# A nanobody against a Macrococcus DinB family protein

Target, a DinB family protein from Macrococcus: MFRAKNDFLTQYRQEGETTLACIRELTDESLSQAVSELDRTLGEIAWHVVQSMIVFGERANLKLDGLSLEKPMPETQAELLSEAEKIFNQTLSEYEADVTDENLNDAVDFFGHNMPKGALLYAFITHQTHHRGQMSVLMRQADVKVPGIYGPSRDSE

Starting nanobody: QVQLVESGGGSVQAGGSLRLSCAASGNIFSGRPVGWFRQAPGKEREGVAALSSRARGAYYADSVKGRFTVSLDNAKNTVYLQMNSLKPEDTALYYCAAIVWSFSRDYFNPGEYDYWGQGTQVTVSA

Predicted structure:
Amino acid sequence: MFRAKNDFLTQYRQEGETTLACIRELTDESLSQAVSELDRTLGEIAWHVVQSMIVFGERANLKLDGLSLEKPMPETQAELLSEAEKIFNQTLSEYEADVTDENLNDAVDFFGHNMPKGALLYAFITHQTHHRGQMSVLMRQADVKVPGIYGPSRDSE
Amino acid sequence: QVQLVESGGGSVQAGGSLRLSCAASGNIFSGRPVGWFRQAPGKEREGVAALSSRARGAYYADSVKGRFTVSLDNAKNTVYLQMNSLKPEDTALYYCAAIVWSFSRDYFNPGEYDYWGQGTQVTVSA
Repeated sequence: MFRAKNDFLTQYRQEGETTLACIRELTDESLSQAVSELDRTLGEIAWHVVQSMIVFGERANLKLDGLSLEKPMPETQAELLSEAEKIFNQTLSEYEADVTDENLNDAVDFFGHNMPKGALLYAFITHQTHHRGQMSVLMRQADVKVPGIYGPSRDSE
Repeated sequence: QVQLVESGGGSVQAGGSLRLSCAASGNIFSGRPVGWFRQAPGKEREGVAALSSRARGAYYADSVKGRFTVSLDNAKNTVYLQMNSLKPEDTALYYCAAIVWSFSRDYFNPGEYDYWGQGTQVTVSA
């Protein structure tokens, strides 16, 4: 659970920038990489992470004007990156304006579960890291460079 | 705003068949999970059948497995539920639903679904 505004903002900035770094390395071709035909593709998982920034922001009671969950998955890496940068920067800016040490104790609803805002934001970060782990494996399978994540990778140095 | 509209409900004798349709006002079903739910009088809404993203997998409640088939026609933006060997206990109001974004992959949790139809009644007489 986050109990301090600046702990959350520092973490989200780092995790979001790392997610963007992974998206920058993708190619149009890599977006279709999957473990099997029955599994989500690299593009679908990346888009799911990007959309989670909207979902968790709305559940944290941010005002996210101009962002929509109805938008379909981008067909190209360039569009995916453009959407990811827009959504990340806007949500980060709204969190900087909205979150306080005090309101991290406010009750919020997350898919029928009542929890403190600080717990919701912790789940937001862990959900992103989980799916980025899935992305790094698929990126290796697609022969896409994997940047350093929590330290160097074989491609980062 | 996306709207989902069910059709094809009605009355049938036990052992009969019905095909339900769910049309969307938009291309909501392409690439997204979809599900069928039902609610009998005095009971909670329950999951019946679901398709994962891009119809990659089909999932069925144990009570309907082998009798019901869910499918998607992308060209028509329509989901179908083929119901065979119908029983009186299948009598319910049937809903289609779609997921925009899902935290879990529990296709039978109605809390994961963002869009719902109004429902179509299925009545199976002995």

The site has a helical part, including target Glu44, His48, Val55, Phe56 and His127, and flanking stretches around target Asp39, Glu70 and Phe111. The binder meets Glu70 with CDR1, Glu44 with CDR2, and the aromatic residues with CDR3. Numbering is sequential along each chain rather than by antibody convention. All structures and binding effects here are computed, not measured.

Each trial mutates the baseline, the best design so far, and mutations carry forward only when a variant becomes the new baseline.

## The helical face and the Glu70 loop

In trial 1, V100F with W101N is predicted to weaken binding greatly. Binder Val100 rests on target Leu69. Binder Trp101 hydrogen-bonds to target His48, at both backbone and side chain, and lies against His48, Gln51, Ser52, Val55, Phe56, Phe111 and His127. The variant cannot be placed reliably. Asparagine probably cannot cover that surface, but the bulkier phenylalanine may also contribute.

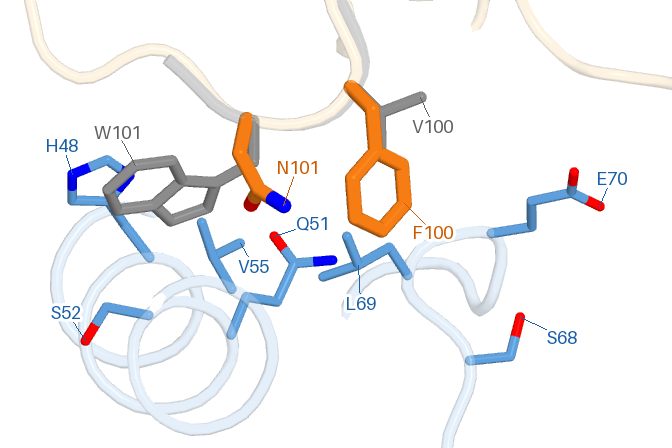
W101N and V100F overlaid on the earlier pose, with old side chains gray, new ones orange, and target residues including His48, Val55 and Leu69 blue. Throughout, dashed lines are the polar contacts of just the one model drawn; the discussion ignores those that don't recur across predictions.

In trial 2, R32L with Y115F appears to compromise predicted binding severely. Binder Arg32 hydrogen-bonds to the backbone of target Glu70, while binder Tyr115 touches that glutamate and bonds to its side chain. Neither replacement side chain can hydrogen-bond, which may be why no convincing complex emerges, though their effects cannot be separated.

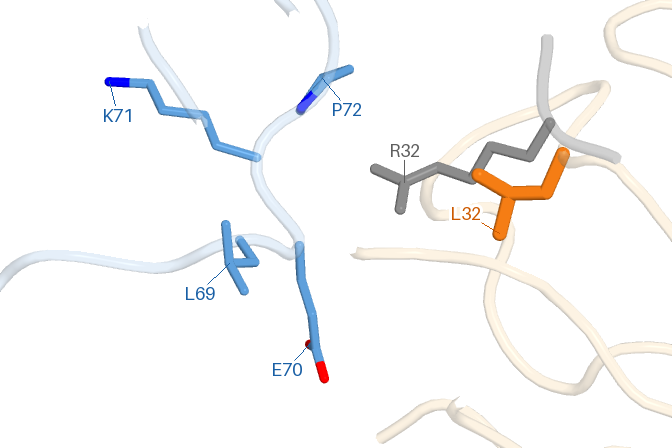
R32L overlaid on the earlier pose beside target Leu69, Glu70, Lys71 and Pro72.

## The acidic loops

In trial 3, the binder bearing G57R is expected to engage the target more tightly than the baseline does. Binder Gly57 has no consistent contact, whereas arginine forms a salt bridge with target Asp39. A long, positive side chain plausibly suits this acidic loop, and G57R joins the baseline.

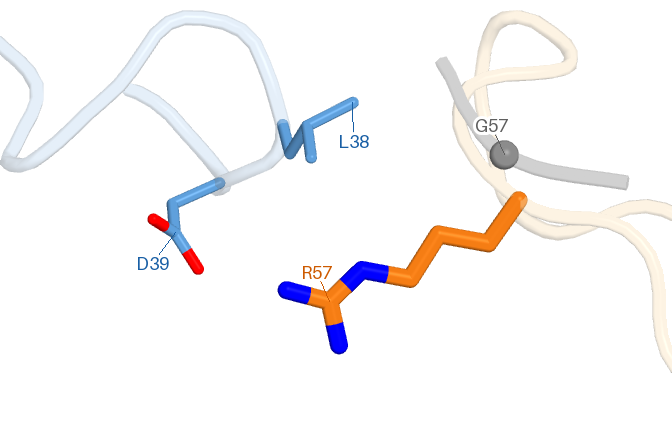
G57R beside target Leu38 and Asp39.

Trial 4 builds R32Y from that baseline, giving a weaker predicted binder. The arginine's bond to the target Glu70 backbone gives way to bonds with target Trp47, Gln51 and the Lys71 backbone, plus contact with Pro72. Binder Val2 now touches target Glu70, while binder Arg54 loses its packing against target Glu44. The new contacts apparently do not repay the losses.

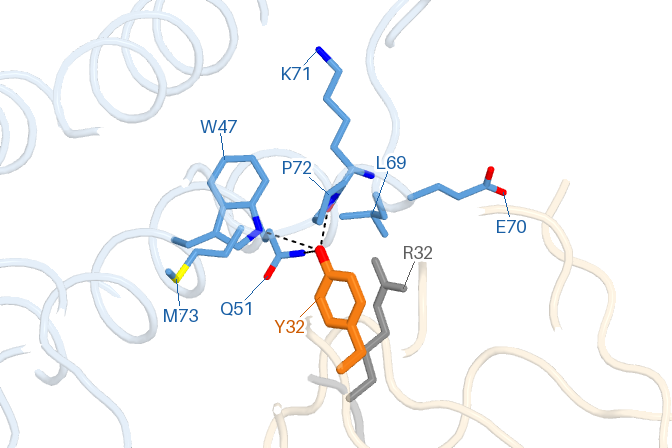
R32Y among target Trp47, Gln51, Glu70, Lys71 and Pro72.

In trial 5, Y115L sharply weakens modelled binding. Leucine cannot reproduce the hydrogen bond from binder Tyr115 to target Glu70, and the variant finds no dependable binding position. The tyrosine's hydroxyl, its reach, or both probably matter.

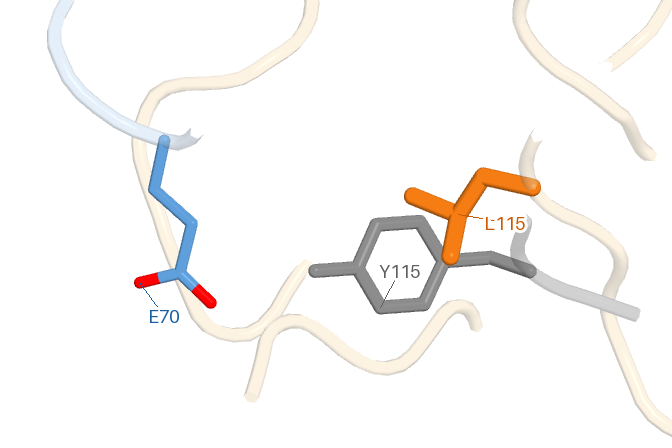
Y115L beside target Glu70.

## Around His48 and Gln51

In trial 6, W101F appears to compromise computed binding. Phenylalanine still lies against target His48, Gln51, Ser52 and Val55, but loses the His48 hydrogen bonds and no longer reaches Phe56, Phe111 or His127. Binder Arg32 gains packing against target Glu70. A smaller ring without the indole NH seems to do only part of tryptophan's job.

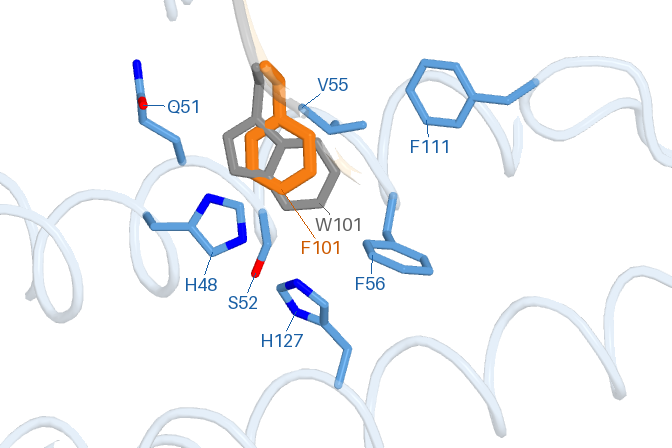
W101F with target His48, Val55, Phe56, Phe111 and His127.

In trial 7, the binder bearing S102Q is predicted to hold the target more tightly than the baseline does. Serine and glutamine both merely graze target His48. Binder Arg32 gains packing against target Glu70, while binder Phe103 loses target Phe56 and binder Glu112 loses its packing against target Phe111. These shifts do not clearly explain the gain. S102Q is carried forward.

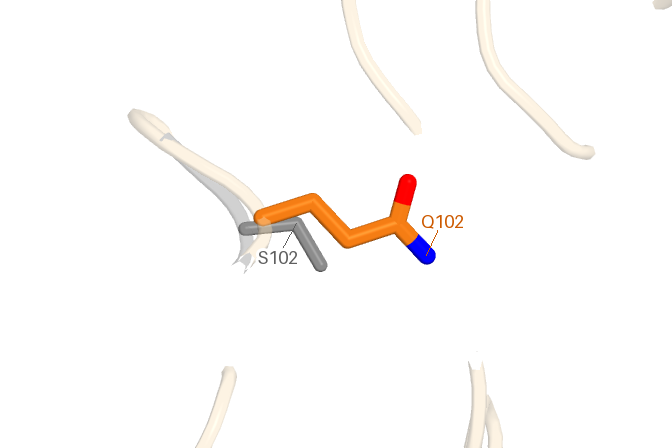
S102Q, with no target residue near enough to draw.

Trial 8 puts R32P into the new baseline, and the variant is the weaker binder in the model. Binder Arg32 leans on target Glu70 and bonds to the backbone of Leu69 and Glu70. Proline makes no lasting contact, presumably because it lacks both reach and a hydrogen-bond donor.

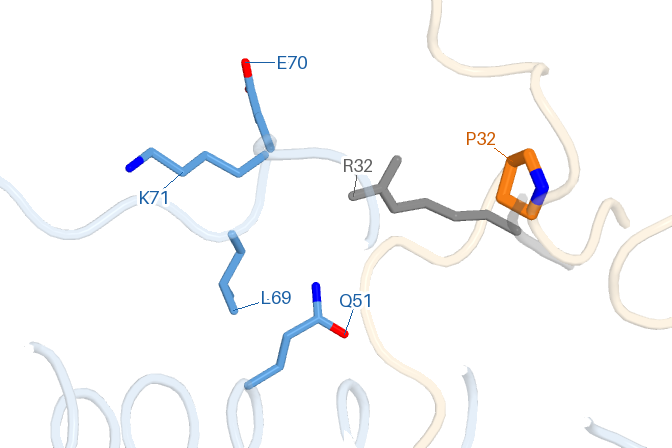
R32P near target Gln51, Leu69, Glu70 and Lys71.

In trial 9, R56K with W101R greatly weakens predicted binding. In the baseline, binder Arg56 bonds to the backbone of target Glu37, lies along Leu38 and Asp39, and forms a salt bridge with Glu44. Binder Trp101 covers the surface around target His48. The variant has no trustworthy pose. Putting a charge on that largely nonpolar surface is probably costly, but either mutation could contribute.

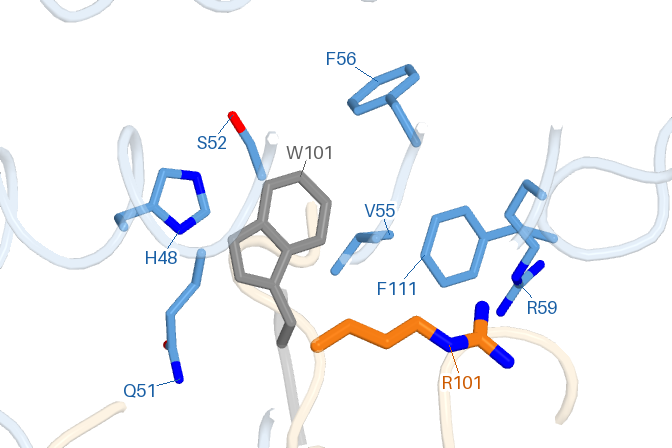
W101R overlaid on the earlier pose near target His48, Val55, Phe56 and Arg59.

## The Phe111 patch and the Glu44 region

In trial 10, E112M appears neutral for predicted binding. Binder Glu112 only brushes target Phe111, whereas methionine settles against it. Packing against target Glu70 also passes from binder Arg32 to Tyr115. The added nonpolar contact brings no evident benefit, so the baseline stands.

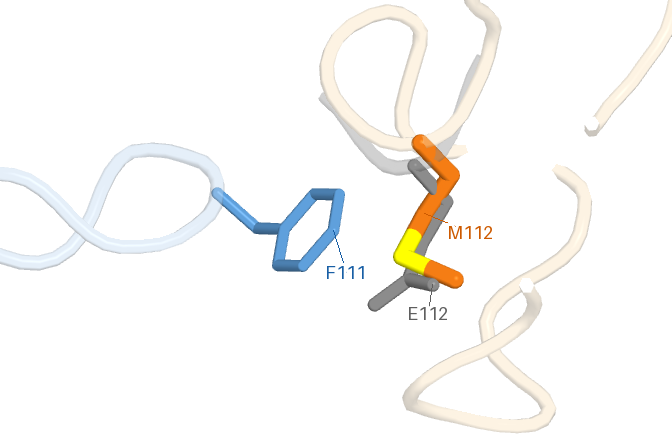
E112M beside target Phe111.

In trial 11, the binder bearing G111Y is expected to bind about as tightly as the baseline does. Binder Gly111 scarcely reaches target Phe111, while tyrosine lies against both that residue and target Gly112. Extra contact here again seems insufficient, and the baseline is unchanged.

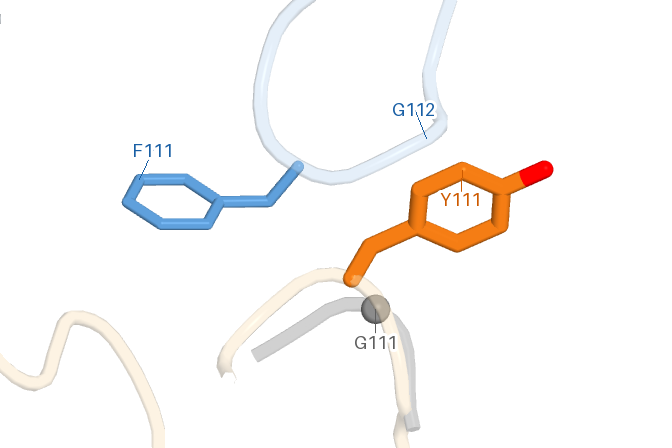
G111Y beside target Phe111 and Gly112.

Trial 12 builds R54Y with G111Y from the baseline, giving the stronger predicted binder. Binder Arg54 trades its salt bridge with target Glu44 for a tyrosine packed against that residue. Binder Tyr111 again meets target Phe111 and Gly112, and binder Glu112 regains packing against target Phe111. Since G111Y alone is neutral, R54Y probably makes the difference, though it may need its partner. Both join the baseline.

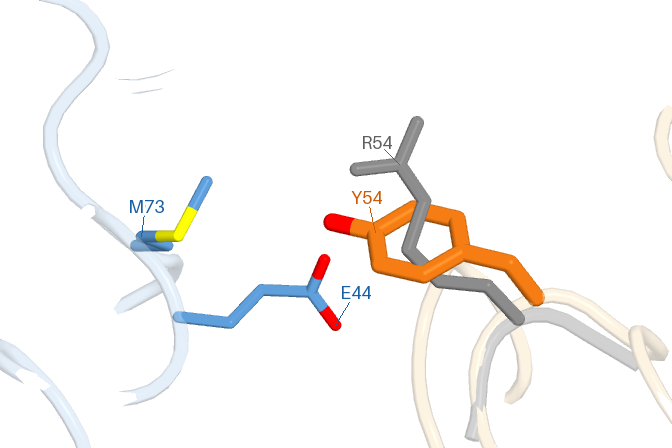
R54Y with target Glu44 and Met73.

In trial 13, S53A leaves modelled binding essentially unchanged. Binder Ser53 only skims target Glu44, and alanine has no persistent contact, so the hydroxyl seems to contribute little. The baseline keeps serine.

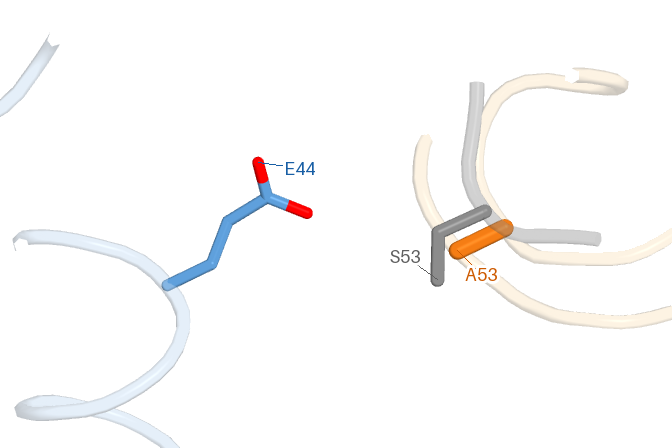
S53A near target Glu44.

In trial 14, R56S appears to compromise computed binding severely. Serine loses everything binder Arg56 does at target Glu37, Leu38, Asp39 and Glu44. Farther away, binder Arg32 loses its bond to target Glu70, and binder Val100 leaves target Leu69. Binder Tyr54 switches from packing to hydrogen bonding with target Glu44, and binder Asn109 bonds to the target Phe111 backbone. Such scattered changes suggest that Arg56 helps position the whole binder.

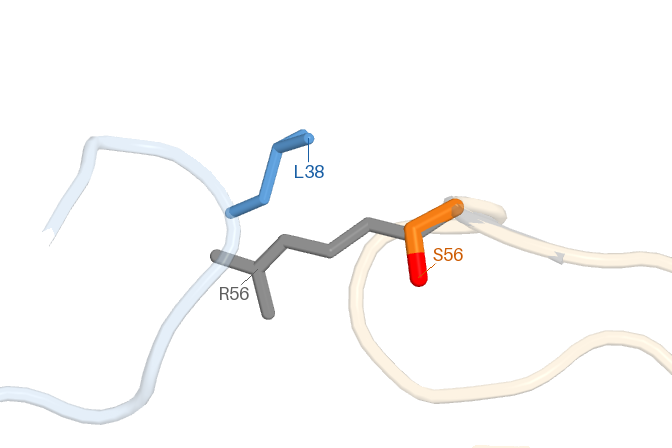
R56S near target Leu38, with the old binder overlaid on the new pose.

In trial 15, the binder bearing F103R and R105G is predicted to engage less tightly than the baseline does. Binder Phe103 contacts target Phe56, Phe110, Phe111 and His127, and arginine retains only Phe110 and Phe111, although binder Trp101 picks up target Phe56. Glycine makes no stable contact, but removes the positive charge of binder Arg105 from beside target Arg40. Lost aromatic packing may outweigh that relief, but neither mutation is tested alone.

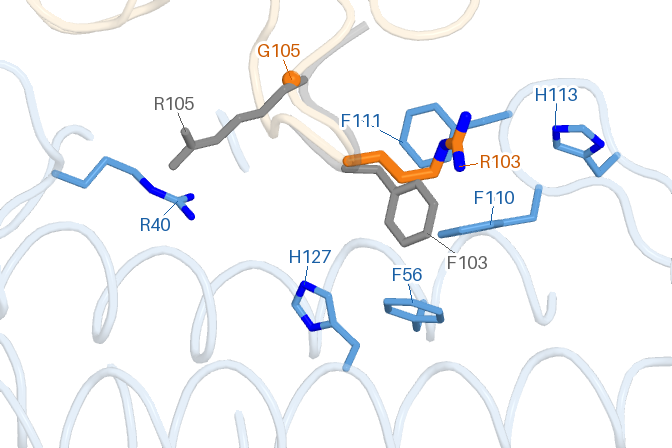
F103R and R105G with target Arg40, Phe56, Phe110, Phe111 and His127.

Trial 16 builds R56K from the baseline, and it is the weaker binder by prediction. Lysine keeps the salt bridge with target Glu44 and the contact with Leu38. It bonds to the target backbone at Asp39 instead of Glu37 and loses packing against Asp39. The penalty is smaller than with serine, suggesting that charge and length help, while arginine's broad guanidinium group fits better still.

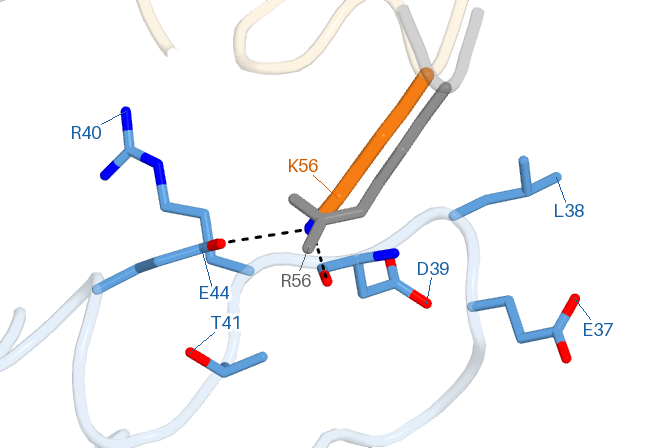
R56K with target Glu37, Leu38, Asp39 and Glu44.

## The whole interface

The best design carries R54Y, G57R, S102Q and G111Y. It is predicted to bind far better than the starting nanobody, with a confidently modelled interface.

Final sequence: QVQLVESGGGSVQAGGSLRLSCAASGNIFSGRPVGWFRQAPGKEREGVAALSSYARRAYYADSVKGRFTVSLDNAKNTVYLQMNSLKPEDTALYYCAAIVWQFSRDYFNPYEYDYWGQGTQVTVSA

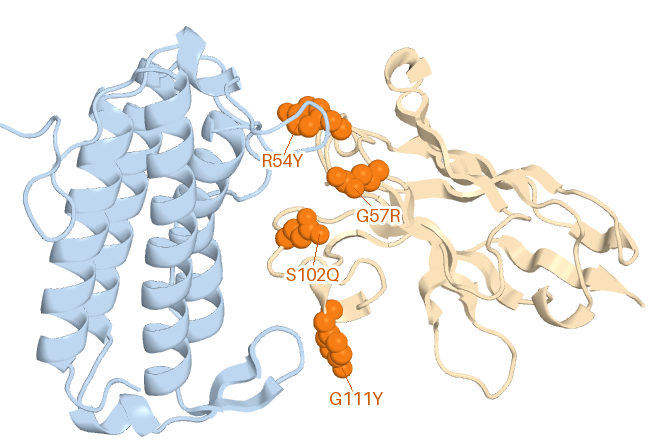
The final complex, with the target pale blue, the binder pale orange, and side chains that differ from the start as orange spheres.

The predictions favor an interface carried by binder Trp101, Arg56, Tyr115 and Arg32. Position 101 wants a large aromatic that can hydrogen-bond to target His48, and position 56 wants arginine spanning the target's Glu37 loop and Glu44. At target Glu70, the preference is for binder Tyr115 on the side chain and binder Arg32 on the backbone. Binder Phe103 probably suits the aromatic patch, on less direct evidence.

Around this core, the predictions favor binder Arg57, Gln102, and Tyr54 together with Tyr111. In the final model Arg57 rests against target Leu38 without the Asp39 salt bridge, so its benefit may go beyond charge. They argue against shrinking Trp101, shortening Arg56 even to lysine, or removing the hydrogen-bond donors at target Glu70, and they show no gain from extra packing against target Phe111 alone.